# Nanobody variants against the TrpR-like protein YerC/YecD

The nanobody covers a largely helical surface of YerC/YecD, a TrpR-like protein from Eubacteriales. Hydrophobic side chains lie among charged ones here, bordered by short loops and the C-terminal tail.

Target sequence: MSRIKVKRSEEMDALFQAILTLKDLDECYAFFSDLLTVQEVSAIAQRMQVARLLAEGNTYESIRRQVPVSSSTITRINTELRYGSGGYQMVLERIYPNQTPSQPSE

Starting nanobody: QWQLVESGGGLVQAGGSLRLSCTASGFNFVLARMGWYRQTAGNEREWVAFIDSRGSTTYADSVKGRFTISRDNAKNTVYLQMNSLKPEDTAVYYCAASGLLNRNKYHWGQGTPVTVSS

Backbone model:
């Protein structure tokens, strides 16, 4: 188990339980549109994009060409992928599932 | 873009030691999962060892206690220290790398041959 920085509370549990009820993209768009500003949603989505690109092995230079993000933001996300709670990797693997270890073919 | 270049292979007598190196470029080495495989003629590549981004290591049973994988993130290099070598360790040794996603899609070096004579 890695580090989880968000403290448990009834308020946080209620938020995450609400998120867990969402069944599809339409419901996600509706709930997060009410909950957050457009800027907040966009920033969160950008973090997910950077986490994916890092997890796929892209260099910082390559990511900066693709996403309008600072080097410090990339570094912070890289640190969470390396040493954090495992939350990014857990969700990313569910969205982009891996198979068993591949054979060397090339 | 992912480039892996192995070195350090050669001919050694049984009981001897070799240290293999693999220098990496073109990808985020610090986050990458790095490993070594080996292959004899007519067989599939056999996993030897892995090291993750945190430095946690795993080994095939056939090499435990004799081989040590390590990494130097400042030099973008992974090593395989091979001690107490046996003739059955004779193979071409390949460096392998993968990201956190698509972990089944490995990037490979060209290999470095190791021959252990009796």
């Amino acid at each position: 188990m890695s580090r989880i920085k968000v403290k448990r509370s009834e308020e946080m549990d209620a938020l995450f339980q609400a998120i867990l009820t969402l069944k599809d993209l339409d419901e996600c768009y509706a709930f997060f549109s009410d909950l957050l500003t457009v800027q907040e949603v966009s920033a969160i989505a950008q973090r997910m994009q950077v986490a994916r690109l890092l997890a796929e092995g892209n260099t910082y230079e390559s990511i900066r060409r693709q996403v309008p993000v600072s080097s410090s933001t990339i570094t912070r996300i890289n640190t969470e992928l390396r040493y954090g709670s495992g939350g990014y990797q857990m969700v990313l693997e569910r969205i982009y599932p891996n198979q068993t270890p591949s054979q060397p073919s090339e | 873009q992912w480039q892996l270049v192995e070195s350090g292979g050669g001919l050694v007598q049984a009981g001897g030691s070799l240290r293999l190196s693999c220098t990496a470029s073109g990808f985020n080495f610090v986050l990458a999962r790095m490993g070594w495989y080996r292959q004899t003629a007519g067989n599939e590549r056999e996993w030897v060892a892995f090291i993750d981004s945190r430095g946690s290591t795993t080994y095939a049973d056939s090499v435990k206690g004799r081989f040590t994988i390590s990494r130097d993130n400042a030099k973008n290099t992974v090593y395989l220290q091979m001690n107490s070598l046996k003739p059955e360790d004779t193979a071409v040794y390949y460096c392998a790398a993968s990201g956190l996603l698509n972990r089944n899609k490995y990037h490979w070096g060209q290999g470095t041959p190791v021959t252990v004579s009796s």

Numbering is sequential along each chain and follows no antibody scheme. Initially, CDR1 sits against target G57, N78, L81 and R82, while CDR3 runs from target A55 across L92 and E93 to the tail. All structures and binding effects here are predictions, and experiments might show otherwise. Each mutant is built on the best design so far and compared with it.

1. K105T and Y106W alter CDR3, where K105 has no lasting contact and Y106 grazes target P101 and S102. The mutant underperforms in silico. It cannot be placed reliably, and those sparse contacts do not explain the loss.

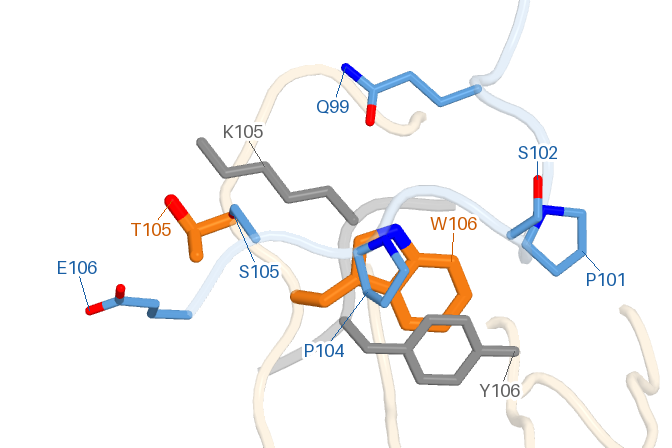
K105T and Y106W near target P101, S102 and P104, with old side chains gray, new ones orange and target residues blue. The close-ups each come from a single predicted structure, whose polar contacts are dashed; the text counts only contacts that most of the models share.

2. R103S and N104D change a CDR3 pair: R103 forms a salt bridge with target E93 and contacts N98, while N104 hydrogen-bonds to the target's Q99 backbone. The replacements are predicted to destabilize the complex. No dependable pose emerges, but removing a positive charge and adding a negative one near a glutamate may be costly.

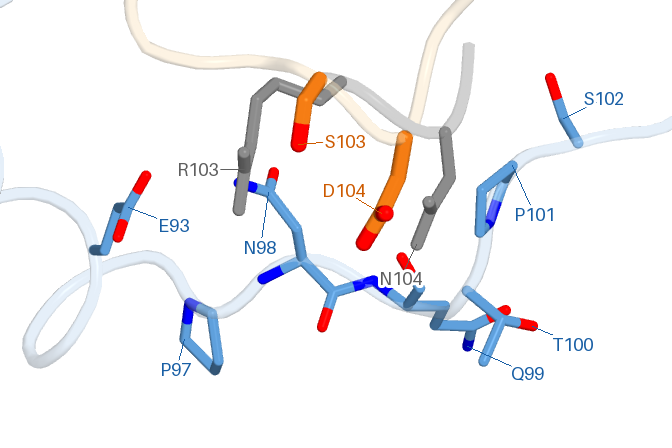
R103S and N104D overlaid on the earlier pose, beside target E93, N98 and Q99.

3. V30A trims a CDR1 valine resting on target R82, and L101F enlarges a CDR3 leucine lying against target A55, E56, L92, E93 and Y96. This mutant is inferior by the score. Its geometry is uncertain; either lost packing or crowding by the ring could contribute.

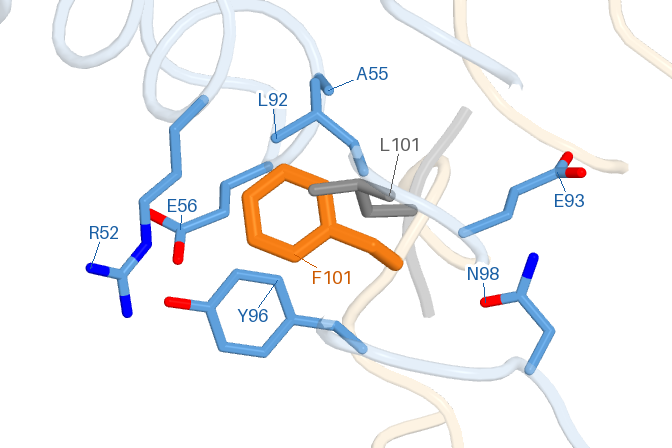
L101F among target A55, E56, L92 and Y96.

4. M34L changes a CDR1 residue without steady target contact, and L101I moves the branch point of that same CDR3 leucine. The pair outperforms the start in silico, and both are kept. I101 retains the backbone hydrogen bond to target A55 and most of the packing, while L34 stays off the interface. Binder L100 loses target L81, and N104 loses its hydrogen bond, so the contacts leave the gain unexplained.

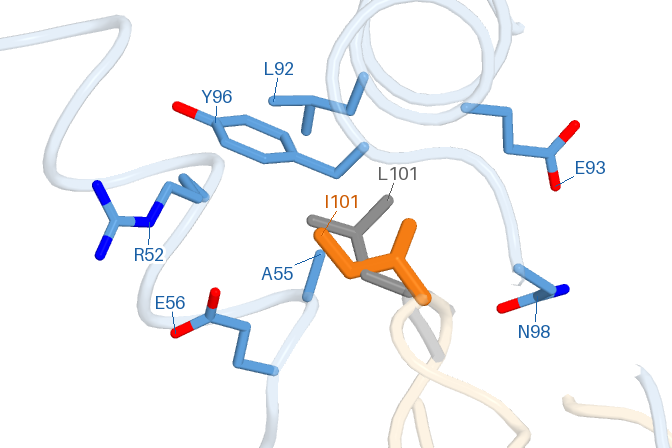
L101I with target A55, E56, L92 and Y96.

5. F27N removes a CDR1 ring that skims target G57 and T59; R103Q neutralizes an arginine now resting only on target N98. The result underperforms the best design so far in silico. N27 finds no partner and Q103 meets target Y96 instead. The ring may support its loop, or the charge may suit the nearby target glutamates.

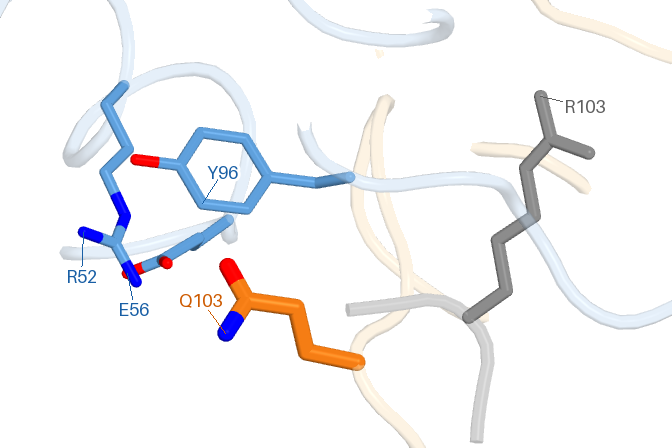
R103Q near target R52, E56 and Y96, with the old binder overlaid on the new pose.

6. N102R and Y106D replace CDR3 residues that respectively make a backbone hydrogen bond to target N98 and lean on target P104. Together they are predicted to destabilize the complex. R102 lies against target N98, while D106 has no stable contact. Losing the aromatic ring against proline is a plausible cost.

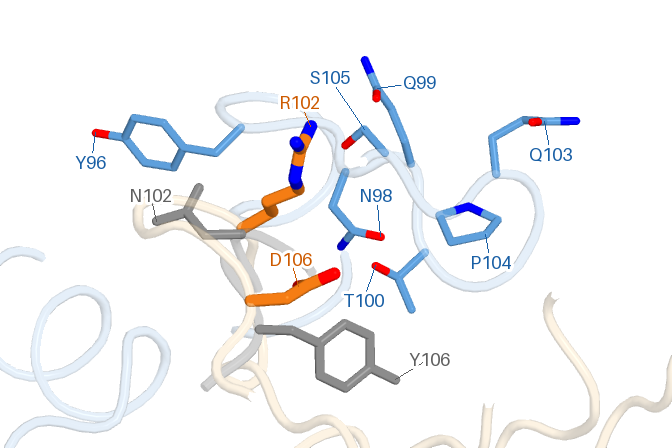
N102R and Y106D alongside target N98 and P104.

7. L31D puts a carboxylate where CDR1 meets target L54, L81 and R82, and I101V shortens the side chain against target A55, E56, L92 and Y96. The mutant is far inferior by the score and has no trustworthy pose. Burying a charge among leucines is probably expensive, and valine may fill its site less well.

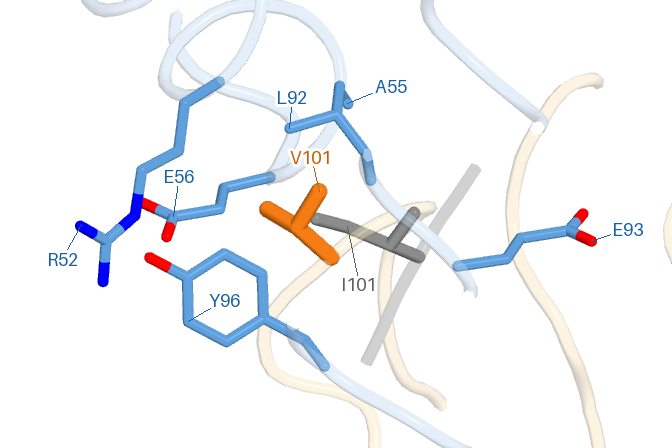
I101V amid target A55, E56, L92 and Y96.

8. N28Q lengthens a CDR1 residue hydrogen-bonded to target G57 and N78, while I101F adds bulk at the contact with target A55 and L92. These replacements underperform severely in silico. Placement is uncertain, but the longer amide might misalign a hydrogen bond, and phenylalanine again may fit poorly.

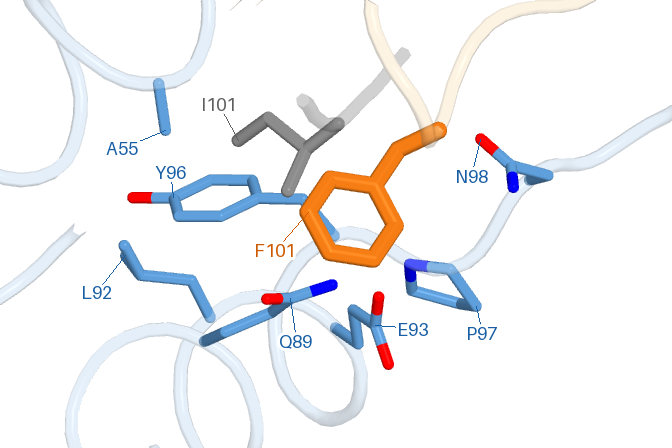
I101F superimposed on the earlier pose, near target A55, L92 and Y96.

9. L31M swaps the leucine against target L54, L81 and R82 for a flexible chain; N104T changes a residue now lacking steady contact. Strong destabilization of the complex is predicted, with no reliable structure. Hydrophobicity alone may be insufficient at binder position 31, although threonine could also disturb CDR3.

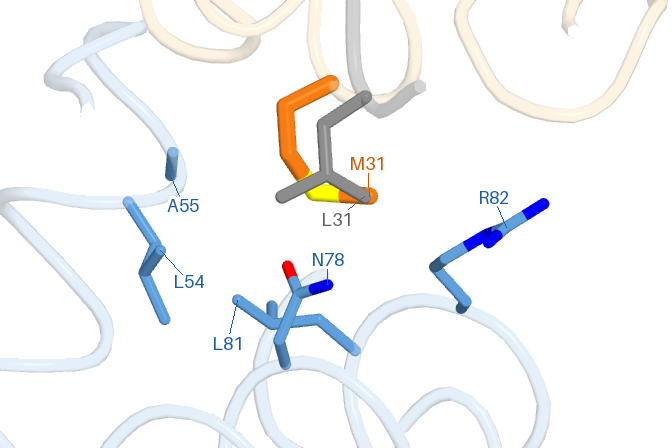
L31M beside target L54, L81 and R82.

10. T58S alters a noncontacting CDR2 residue, and Y106D removes the ring on target P104. By the score, this mutant is much inferior. Its pose is unresolved, but a second loss involving D106 suggests that aspartate substitutes poorly for tyrosine here.

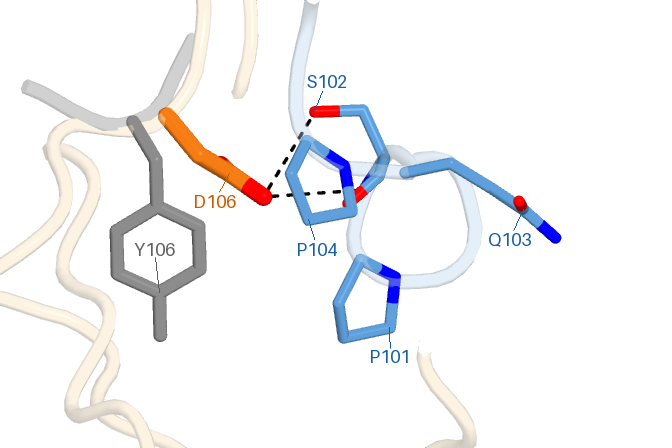
Y106D next to target P101, S102, Q103 and P104.

11. F50S in CDR2 and N104R in CDR3 replace residues with no persistent target partners. The mutant performs about equally in silico and is not retained. Binder S50, R33 and W47 engage target E106, and R104 brushes the tail. However, I101 loses target Y96 and N102 its bond to target N98, so gains and losses may cancel.

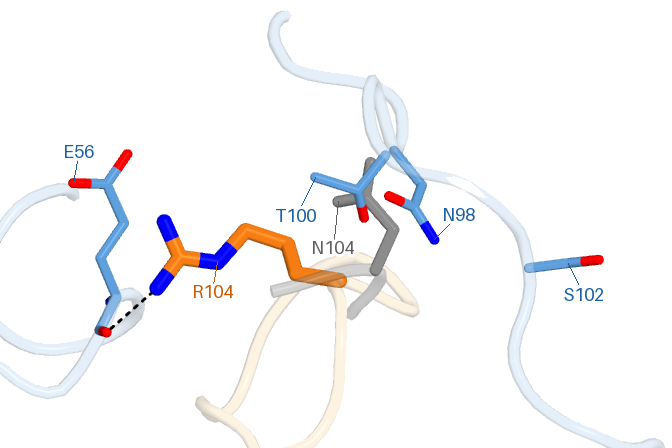
N104R near target N98, T100 and S102.

12. S53H enlarges a CDR2 serine without steady contact, and N102R replaces the residue whose backbone bonds to target N98. The pair is predicted to stabilize the complex and is carried forward. The pose shifts: H53 hydrogen-bonds to the backbone of target L81, binder R54 to those of target R82 and G84, and the R102 backbone to target E93. Meanwhile I101 leaves target A55 and E56. Firmer CDR2 anchoring may outweigh that loss, though neither replacement is tested alone.

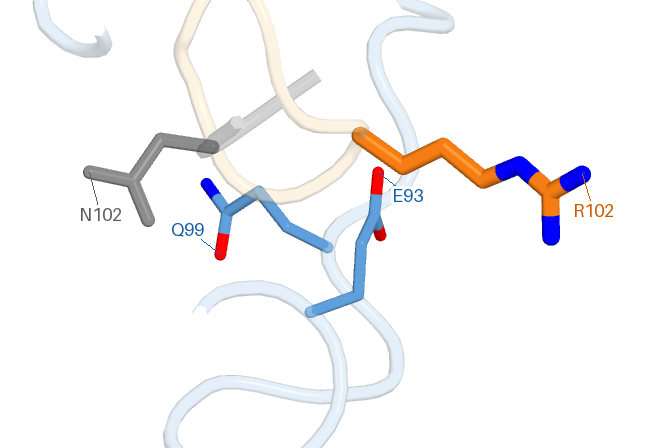
N102R with target E93 and Q99, the old binder overlaid on the new pose.

13. R54T shortens the arginine bonded to target R82 and G84, while K105Y changes a lysine with no regular partner. This combination underperforms in silico. Neither new residue engages the target, and H53 and R102 lose their hydrogen bonds, although I101 regains target A55 and E56. Threonine probably lacks the reach to secure CDR2.

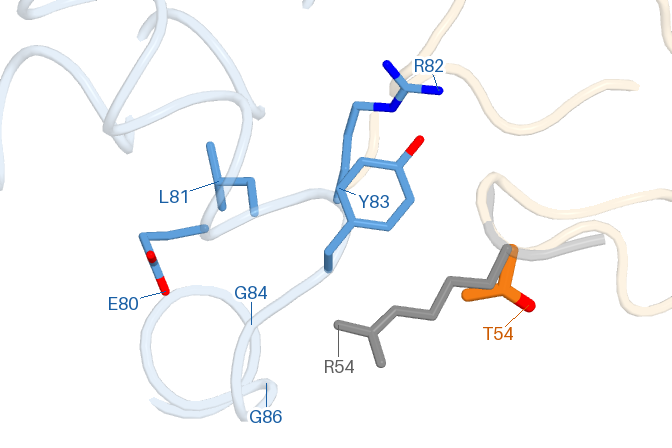
R54T facing target L81, R82 and G84.

14. F27L replaces the ring lightly touching target G57 and T59, and I101N makes the residue against target L92 and E93 polar. The mutant is predicted to destabilize the complex greatly. No convincing pose is available, but an amide would plausibly be a poor partner for the target's leucine.

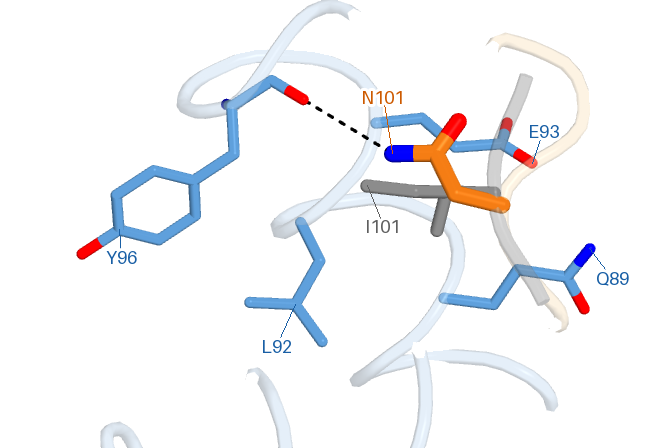
I101N beside target Q89, L92 and E93.

15. H53K replaces the histidine bonded to the backbone of target L81; I101H introduces a polar ring at the contact with target L92 and E93. The mutant falls far below the best design so far in silico. Its arrangement is uncertain, and either contact could be compromised.

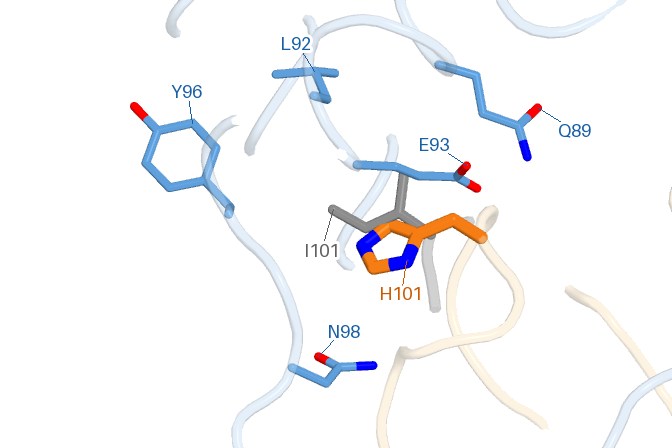
I101H near target L92, E93 and Y96.

16. L31F and I101F make two aliphatic contacts aromatic, the first with target L54, L81 and R82, the second with target L92 and E93. The result is greatly inferior by the score and cannot be positioned with confidence. The rings may be too bulky; every F101 mutant has lost, though always with a second replacement.

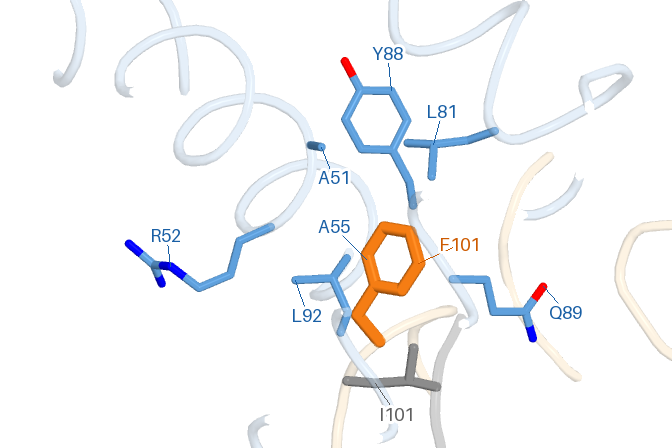
I101F overlaid on the earlier pose, among target A55, Y88 and L92.

17. V30D places an acid where valine rests on target R82, and G99A adds a methyl where CDR3 grazes target A55 and E56. This mutant outperforms the best design so far in silico, and both replacements stay. D30 forms a salt bridge with target R82 and a hydrogen bond to target N78. A99 meets target E56, and I101 recovers target A55 and E56, although R54 loses its bond to target R82. Charge pairing and closer packing may both help.

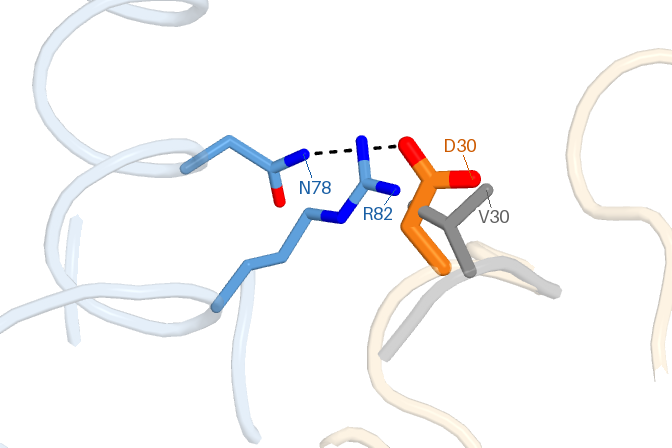
V30D with target N78 and R82.

Mutant 17 is the best overall, carrying V30D, M34L, S53H, G99A, L101I and N102R. It is far superior to the start by the score, and its predicted interface is moderately confident.

Final nanobody: QWQLVESGGGLVQAGGSLRLSCTASGFNFDLARLGWYRQTAGNEREWVAFIDHRGSTTYADSVKGRFTISRDNAKNTVYLQMNSLKPEDTAVYYCAASALIRRNKYHWGQGTPVTVSS

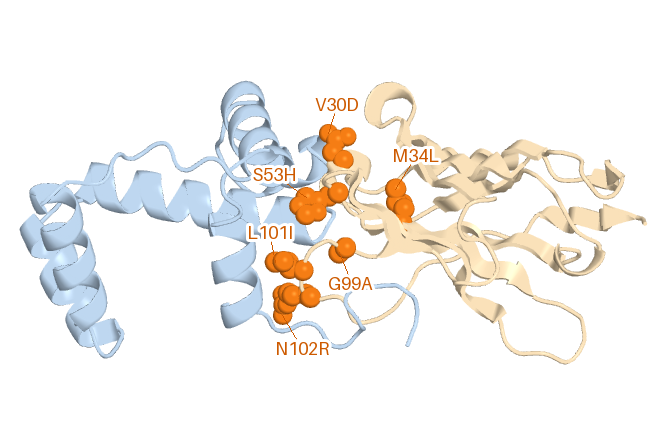
The final complex, with the target pale blue, the binder pale orange and side chains differing from the start as orange spheres.

Against this target, the predictions favor branched aliphatic side chains at the center: binder L31 against target L54 and L81, and binder L100 and I101 against target A55, whose backbone they also hydrogen-bond. Around these they favor well-placed polar groups. In CDR1, N28 bonds to target G57 and N78, and D30 pairs with target R82. In CDR2, H53 and R54 reach the target backbone at L81 and G84. In CDR3, a small A99 fits against target E56, R102 and R103 pair with target E56 and E93 respectively, and Y106 lies along the tail.

Because all replacements come in pairs, individual preferences remain inferences. The predictions argue against aromatic or polar residues at binder positions 31 and 101, shorter neutral residues at 54 and 103, and aspartate at 106. Even the conservative L31M and I101V deserve caution, since both occur in mutants with large predicted losses.